The target is a DUF559 domain-containing protein from Rathayibacter.

Target sequence: MRVALVLAGVSGIEANVEIFHAGAFLGRVDLCIPSVRVIVEYHGDYHRVERDRWRRDRARIGRLRAAGYVVIELTGDDLADLPSVVAQVHAAIRR

Starting nanobody, numbered sequentially along the chain: QVQLVESGGGLVQAGGSLRLSCAASGYTSSIYAVGWFRQAPGKEREGVAAMRISDGKMLYADSVKGRFTISRDKGKNTVYLQMDSLKPEDTATYYCAASLRPSTDFIFSHWGQGTQVTVSS

Predicted complex (target, then binder):
């Protein structure tokens, strides 16, 4: 995913980073484009302990959105269509 | 490239004090913020304190306000966390982290190996 975005000309990508906003730690994210406040999160296919993780992910994503980030949430189906992922990121950057 | 090395961890009794150090090396002029994080066994990592390098603005988690102080030695590329009035719940591995991007948010992407702090009752 990150490589596809870089090859499509997306610059300033930070991976696996912790975000601090307005005096608060918001959490770790998979990919962040800080200059345009875009976050890309991948949610892997997950079966057994997913409820607690899902709730924590929802709370974390809620905090990120409240801080003004556009959060793009991707699943395995999205990774099978990397051009569509690139288009979503470009649309979020242009918003 | 930036490398961060923590030191100063150890075992201390409740009410005691420790001073953690974070020595930065490599392209240290690219550091825009430094932070301290901690992780106790079975818990998620949490932010403890942060400092913006340009103006020295300091921020603290509520759980440590008034007890912990972040500071910097401008000449030595070293950041400190003074931990006073330590409690058993402060027991954790403490990590130094750096943000290498000029941004209104701090984006912590570079990490040290961690130093253990154990506070006994």
């Amino acid at each position: 995913m990150r490589v596809a975005l870089v090859l499509a000309g997306v610059s300033g990508i930070e991976a696996n980073v912790e975000i601090f906003h307005a005096g608060a730690f918001l959490g770790r994210v998979d990919l962040c484009i800080p200059s345009v406040r875009v976050i890309v999160e991948y949610h892997g296919d997950y079966h057994r302990v997913e409820r607690d993780r899902w709730r924590r992910d929802r709370a974390r994503i809620g905090r990120l959105r409240a801080a003004g980030y556009v959060v793009i949430e991707l699943t395995g189906d999205d990774l099978a269509d990397l051009p569509s992922v690139v288009a979503q990121v470009h649309a979020a950057i242009r918003r | 490239q930036v490398q961060l090395v923590e030191s100063g961890g150890g075992l201390v009794q409740a009410g005691g004090s420790l001073r953690l150090s974070c020595a930065a090396s490599g392209y240290t002029s690219s550091i825009y913020a430094v932070g301290w994080f901690r992780q106790a066994p079975g818990k998620e990592r949490e932010g403890v304190a942060a400092m913006r390098i340009s103006d020295g603005k300091m921020l603290y988690a509520d759980s440590v306000k008034g007890r912990f102080t972040i500071s910097r030695d401008k000449g030595k590329n070293t950041v400190y966390l003074q931990m006073d009035s330590l409690k058993p719940e402060d027991t954790a591995t403490y990590y130094c982290a750096a943000s290498l991007r000029p941004s209104t948010d701090f984006i912590f992407s570079h990490w040290g190996q961690g130093t253990q702090v154990t506070v006994s009752s």

All structures and binding effects described here come from computational prediction rather than measurement.

## Step 1

The starting nanobody, our first lead, receives Y32H in CDR1 and R101T, T104P and F106L in CDR3. Y32 has no steady contact, and T104 grazes target R37. R101 forms a salt bridge with target E14 and rests on P34, while F106 lies against target F20 and pairs with its backbone.

Introduced together, these substitutions produce no net change in predicted binding and are not kept. T101 hydrogen-bonds to target E14, L106 retains both F20 contacts, and H32 and P104 make no steady contact. Neither the charge at 101 nor the ring at 106 seems essential.

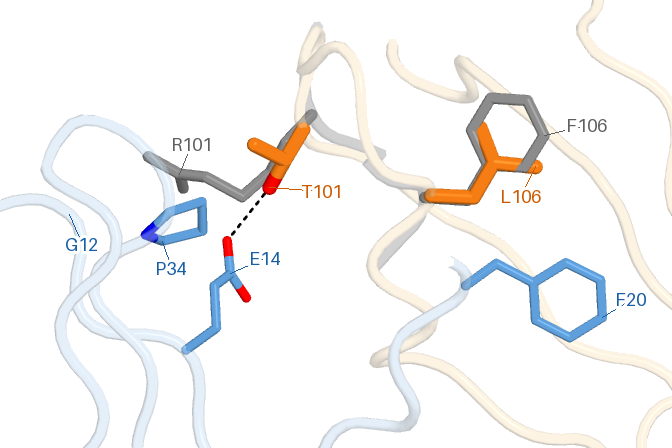
F106L and R101T near target E14, F20 and P34, with old side chains gray, new ones orange and target residues blue. Throughout, dashed lines are the polar contacts of just the one model drawn; the discussion ignores those that don't recur across predictions.

## Step 2

Next come L59I, D105G, F106Y and I107L. L59, in CDR2, touches target F20 and G23. D105 hydrogen-bonds to target H21 and Y69 and forms a salt bridge with R37. F106 lies on target F20, and I107 against E14, V17, I19 and P34.

Once these are introduced, the predicted interaction weakens sharply, leaving no reliable pose. Glycine cannot make the aspartate's side-chain bonds, which is one plausible cause.

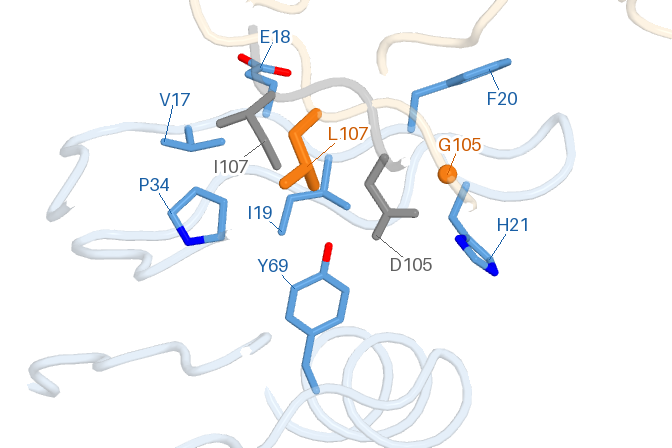
I107L and D105G near target I19, H21, P34 and Y69.

## Step 3

R101E, T104I, F106G and I107V alter the CDR3 residues that meet target E14, R37, F20 and the patch around I19, respectively.

The set is predicted to impair binding severely, and the model cannot place the nanobody with confidence. E101 could repel target E14, while the smaller residues at 106 and 107 would bury less hydrophobic surface.

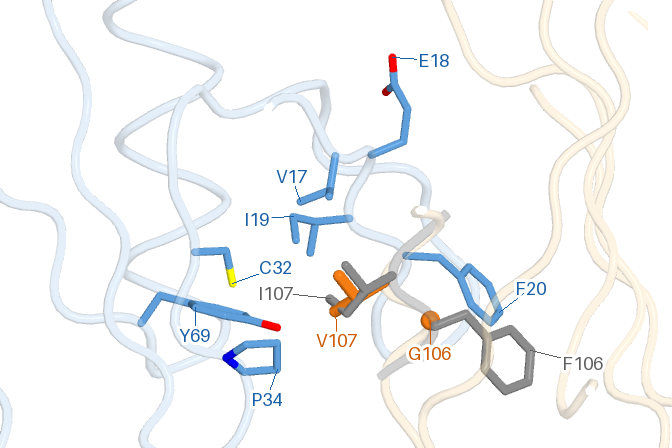
I107V and F106G near target I19, F20 and P34.

## Step 4

S109F changes a single CDR3 serine that only brushes target E14 and V17.

With S109F, predicted binding comes out far weaker than for the current lead. There is no trustworthy pose to explain why, though a large ring may be hard to accommodate among these particular neighbours.

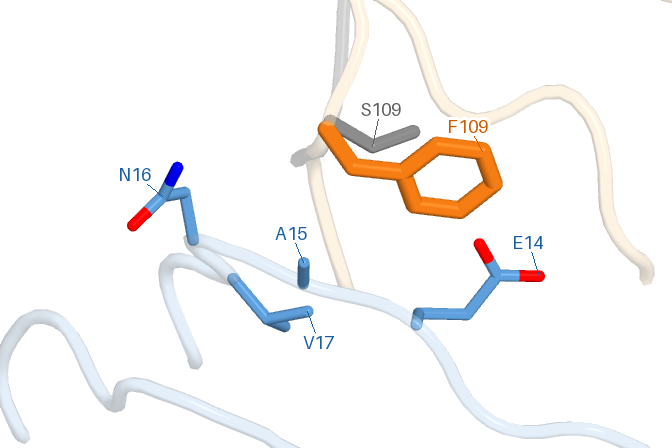
S109F near target E14, N16 and V17.

## Step 5

This step combines L59N, R101N, D105R and S109H. L59 touches target F20, R101 and D105 form salt bridges with target E14 and R37, and S109 skims E14 and V17.

In the predictions, the combination appears to compromise binding badly, and the pose is uncertain. Both salt bridges are given up, and R105 would bring a positive charge close to target R37.

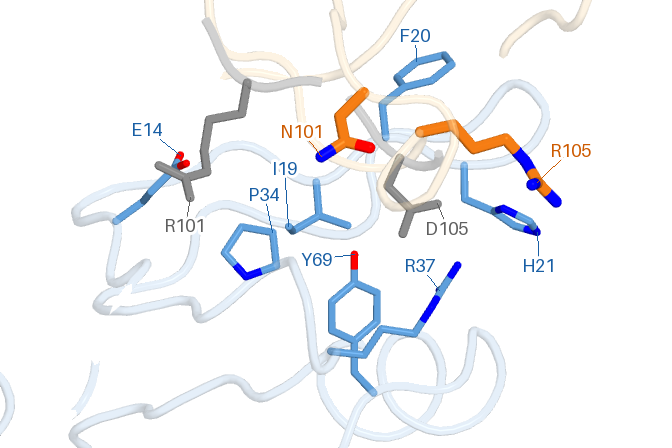
D105R and R101N near target E14, H21, R37 and Y69.

## Step 6

L59P, R101V, F106L and S109F go in together. L59 and F106 both lie against target F20, R101 pairs with target E14, and S109 makes only glancing contact.

Introduced into the current lead, they produce a large predicted gain in binding, and this design becomes the lead. P59 and L106 stay on target F20, V101 grazes P34, and F109 packs against E14. Framework R45 now reaches target N16 and E18, although it also nears the like-charged R28. Of its packing partners, I107 keeps only target P34.

S109F fared badly alone, so its effect depends on context. Perhaps shortening R101 frees room for the ring beside target E14, but no variant isolates that pair.

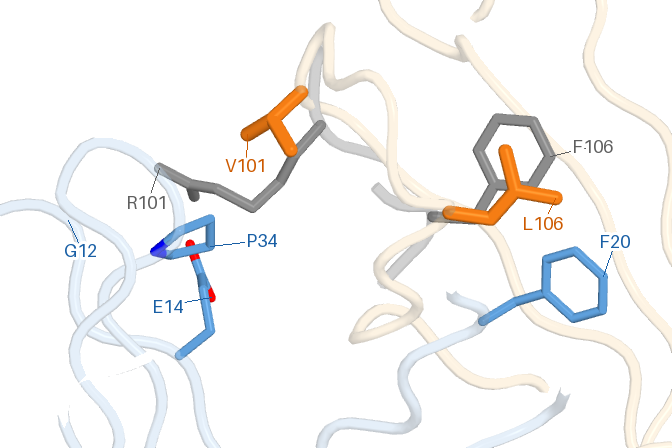
F106L and R101V near target E14, F20 and P34.

## Step 7

The new lead receives P59A, L106F, I107V and F109I. P59 and L106 contact target F20, I107 touches P34, and F109 covers E14.

Once these are in place, the modelled interaction weakens greatly and loses its well-defined pose. Three side chains shrink, so poorer packing is a reasonable guess.

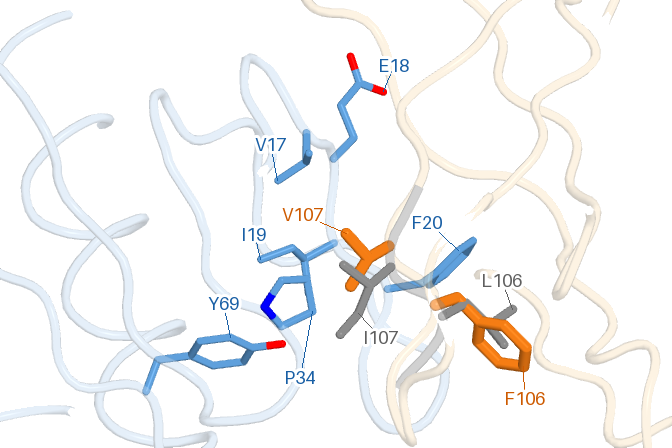
I107V and L106F near target I19, F20 and P34.

## Step 8

Here the substitutions are A50S, P59T, T104I and F109Y. A50, in CDR2, lightly touches target F25, and T104 grazes R37. P59 and F109 rest on target F20 and E14.

Together they are expected to impair binding heavily, and no dependable pose emerges. Hydroxyls at three nonpolar positions may be costly to bury.

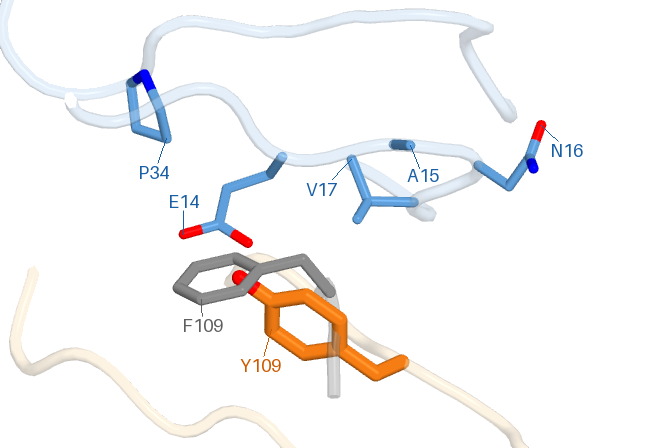
F109Y near target E14, N16 and V17.

## Step 9

S103F, L106I, F108W and F109Y all fall in CDR3. S103 brushes target R37, and F109 lies on E14. L106 and F108 form backbone hydrogen bonds with target F20 and E18, like one β-strand beside another.

With this set, computed binding comes out far weaker than for the current lead, with no convincing pose. Added bulk or the new branching at 106 might disturb the strand pairing.

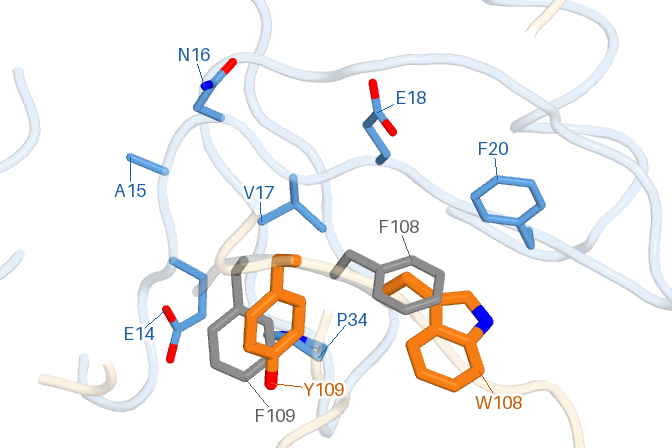
F109Y and F108W near target E14, V17 and E18.

## Step 10

D105Q, I107Q, F108Y and F109M change the polar contact with target H21, R37 and Y69, along with the residues facing P34, E18 and E14.

In the model, they appear to compromise binding severely, leaving the placement unresolved. Q105 lacks the charge for a salt bridge, and Q107 brings a polar amide to a hydrophobic spot, so either could contribute.

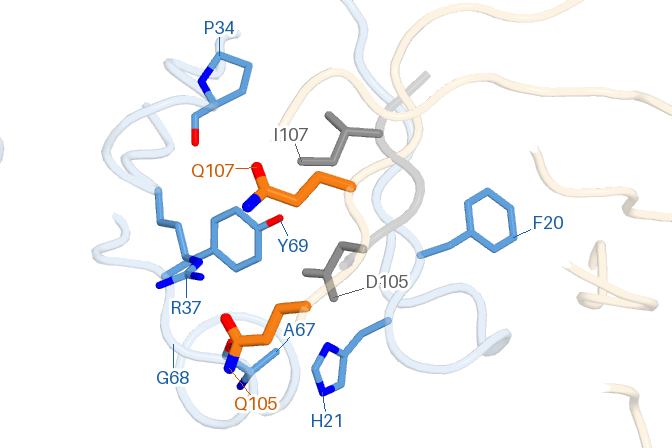
D105Q and I107Q near target H21, P34, R37 and Y69.

## Step 11

D105S alone replaces the aspartate that packs against target H21, hydrogen-bonds to H21 and Y69, and pairs with R37.

Introduced into the current lead, it produces a loss in predicted binding. S105 keeps both hydrogen bonds but gives up the salt bridge and the packing, while V101 settles onto target P34. This isolated change suggests that aspartate's charge and reach add something beyond hydrogen bonding.

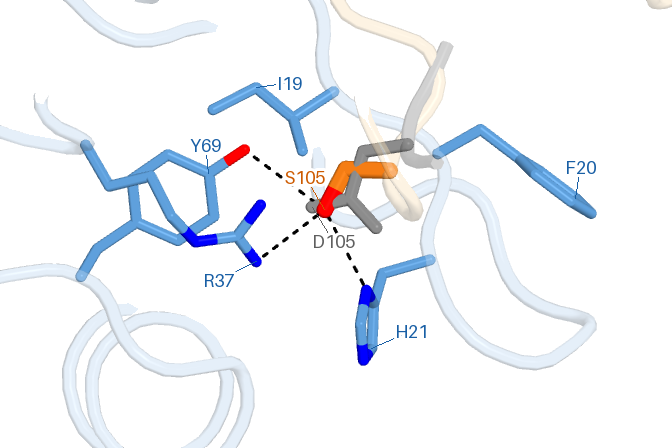
D105S near target H21, R37 and Y69.

## Step 12

P59L and F109S restore starting residues opposite target F20 and E14. They come with P102A, at a position without steady contact, and S103T, where the serine grazes target R37.

Once these are introduced, the predicted interaction weakens. L59 still touches target F20, T103 gains P34, S109 hydrogen-bonds to E14, and A102 stays clear. V101 and I107 add packing, but R45 loses its hydrogen bond to target N16. The added contacts apparently do not make up for what the reversions may cost.

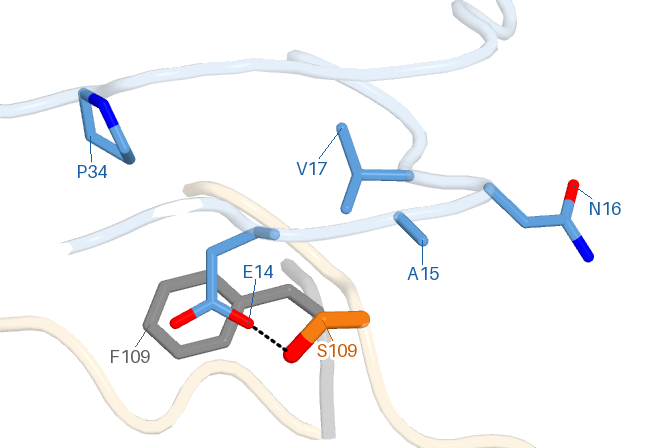
F109S near target E14, N16 and V17.

## Step 13

S103T is now tested alone, again replacing the serine at the edge of target R37.

It is predicted to improve binding, and is carried into the current lead. T103 and V101 both pack against target P34, so threonine's extra methyl likely helps the loop fit the proline ring. A useful substitution can evidently hide within a losing set, as in step 12.

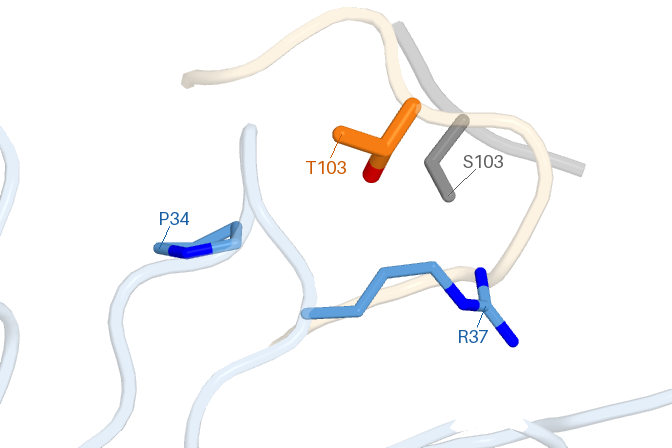
S103T near target P34 and R37.

## Step 14

The next set is V101I, D105F, I107M and F108Y. V101 and I107 share target P34, D105 holds H21, R37 and Y69, and F108 pairs with the E18 backbone.

With these, predicted binding comes out far weaker than for the current lead, and no pose is credible. A phenyl ring at 105 cannot supply the aspartate's polar bonds, although the other changes may also matter.

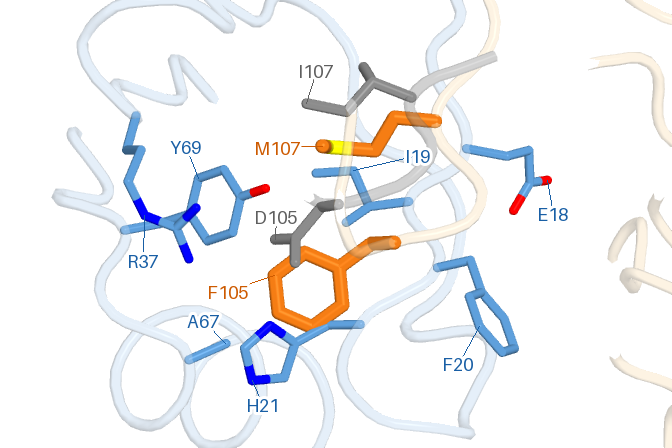
D105F and I107M near target H21, R37 and Y69, with the variant laid onto the earlier design's pose.

## Step 15

D105P, L106M, I107M and F109L affect the same polar contact and the packing on target F20, P34 and E14.

The predictions indicate that they compromise binding greatly, without a settled pose. Proline removes the carboxylate and may also distort the backbone just before the paired strand.

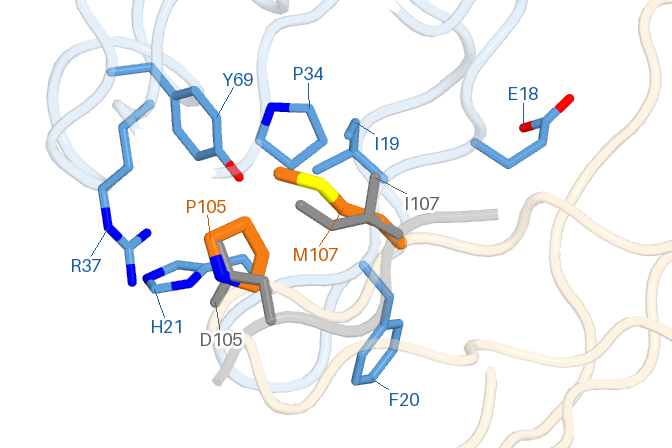
D105P and I107M near target I19, H21, P34 and R37.

## Step 16

D105P and F109L return with T103I and F108V. D105 binds target H21, R37 and Y69, while T103, F108 and F109 meet P34, E18 and E14, respectively.

Introduced into the current lead, the four produce a large predicted loss in binding, again without a reliable pose. Removing the aspartate and two aromatic rings offers several possible causes.

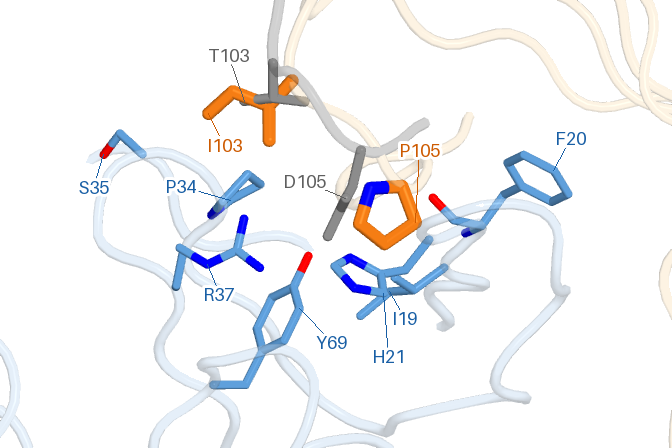
D105P and T103I near target H21, P34 and R37, with the variant laid onto the earlier design's pose.

## Step 17

P59L, T103S and F109S undo substitutions that contact target F20, P34 and E14. P102S accompanies them at a position with no steady contact.

Once they are made, the computed interaction weakens sharply. L59 keeps target F20 and S102 stays clear, but S103 and S109 make only faint contact. V101 and I107 gain some packing, while framework R45 and W111 lose their hydrogen bonds to target N16. As in step 12, restoring L59 and S109 coincides with a poorer hold on N16, suggesting that these positions influence how the framework sits.

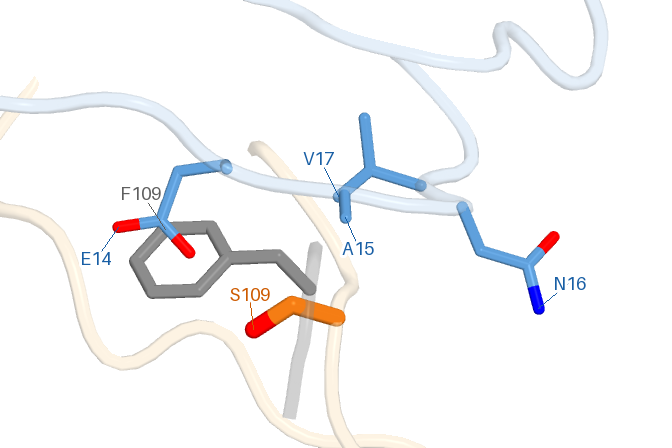
F109S near target E14, N16 and V17.

## Step 18

V34I in CDR1 joins S99G, P102A and T104G in CDR3. None of the four old residues has a steady target contact.

The set is predicted to improve binding, and this design becomes the lead. Only A102 makes steady contact, taking over target P34 from V101 and T103. The T103 backbone now hydrogen-bonds to target R37, and A50 packs against F25, although framework E44 approaches the like-charged target D57. Adding glycines and removing a proline may let CDR3 settle differently, but no single substitution can take the credit.

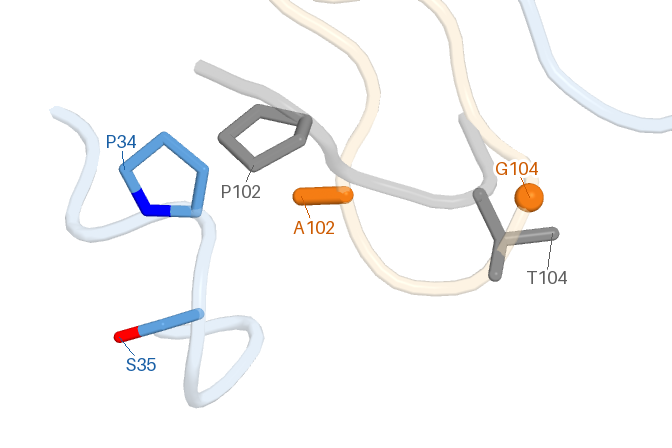
P102A and T104G near target P34 and S35, with the old binder laid onto the new pose.

## What the target wants

The step 18 design is the best overall, with a confidently modelled interface and far stronger predicted binding than the start. It carries L59P, R101V, F106L and S109F from step 6, S103T, and the four substitutions of step 18.

Final sequence: QVQLVESGGGLVQAGGSLRLSCAASGYTSSIYAIGWFRQAPGKEREGVAAMRISDGKMPYADSVKGRFTISRDKGKNTVYLQMDSLKPEDTATYYCAAGLVATGDLIFFHWGQGTQVTVSS

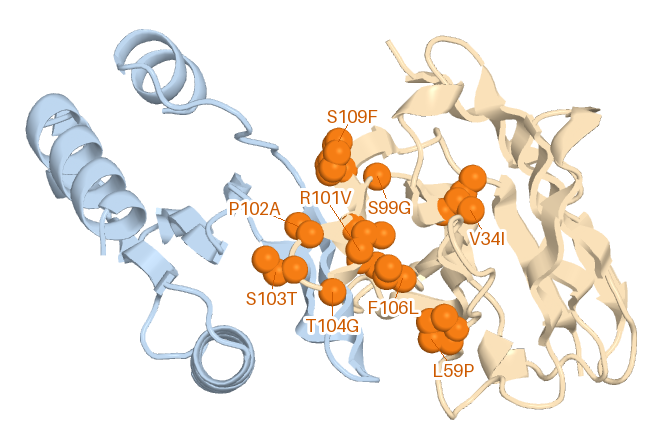
The whole final complex, with the target pale blue, the binder pale orange and side chains that differ from the start as orange spheres.

The predictions favor a CDR3 whose residues 106 and 108 pair with the backbone of target F20 and E18. Leucine or phenylalanine at 106 covers F20, I107 suits the hydrophobic I19 and P34, and F108 packs on E18. Position 105 prefers aspartate, which engages target H21, Y69 and R37 at once.

Around this core, they favor nonpolar contact with target P34 from binder L100 and A102, and threonine at 103 beside target R37. F109 suits target E14 in the company of P59, V101 and L106. Outside CDR3, binder F37, A50 and P59 cover target F25 and F20, R45 and W111 hold target N16 and E18, and E44 pairs with target R56.

The predictions argue against replacing D105, adding F109 alone to the starting loop, or restoring L59 and S109 together. Every set that altered I107 or F108 also fared badly, although neither position was tested alone.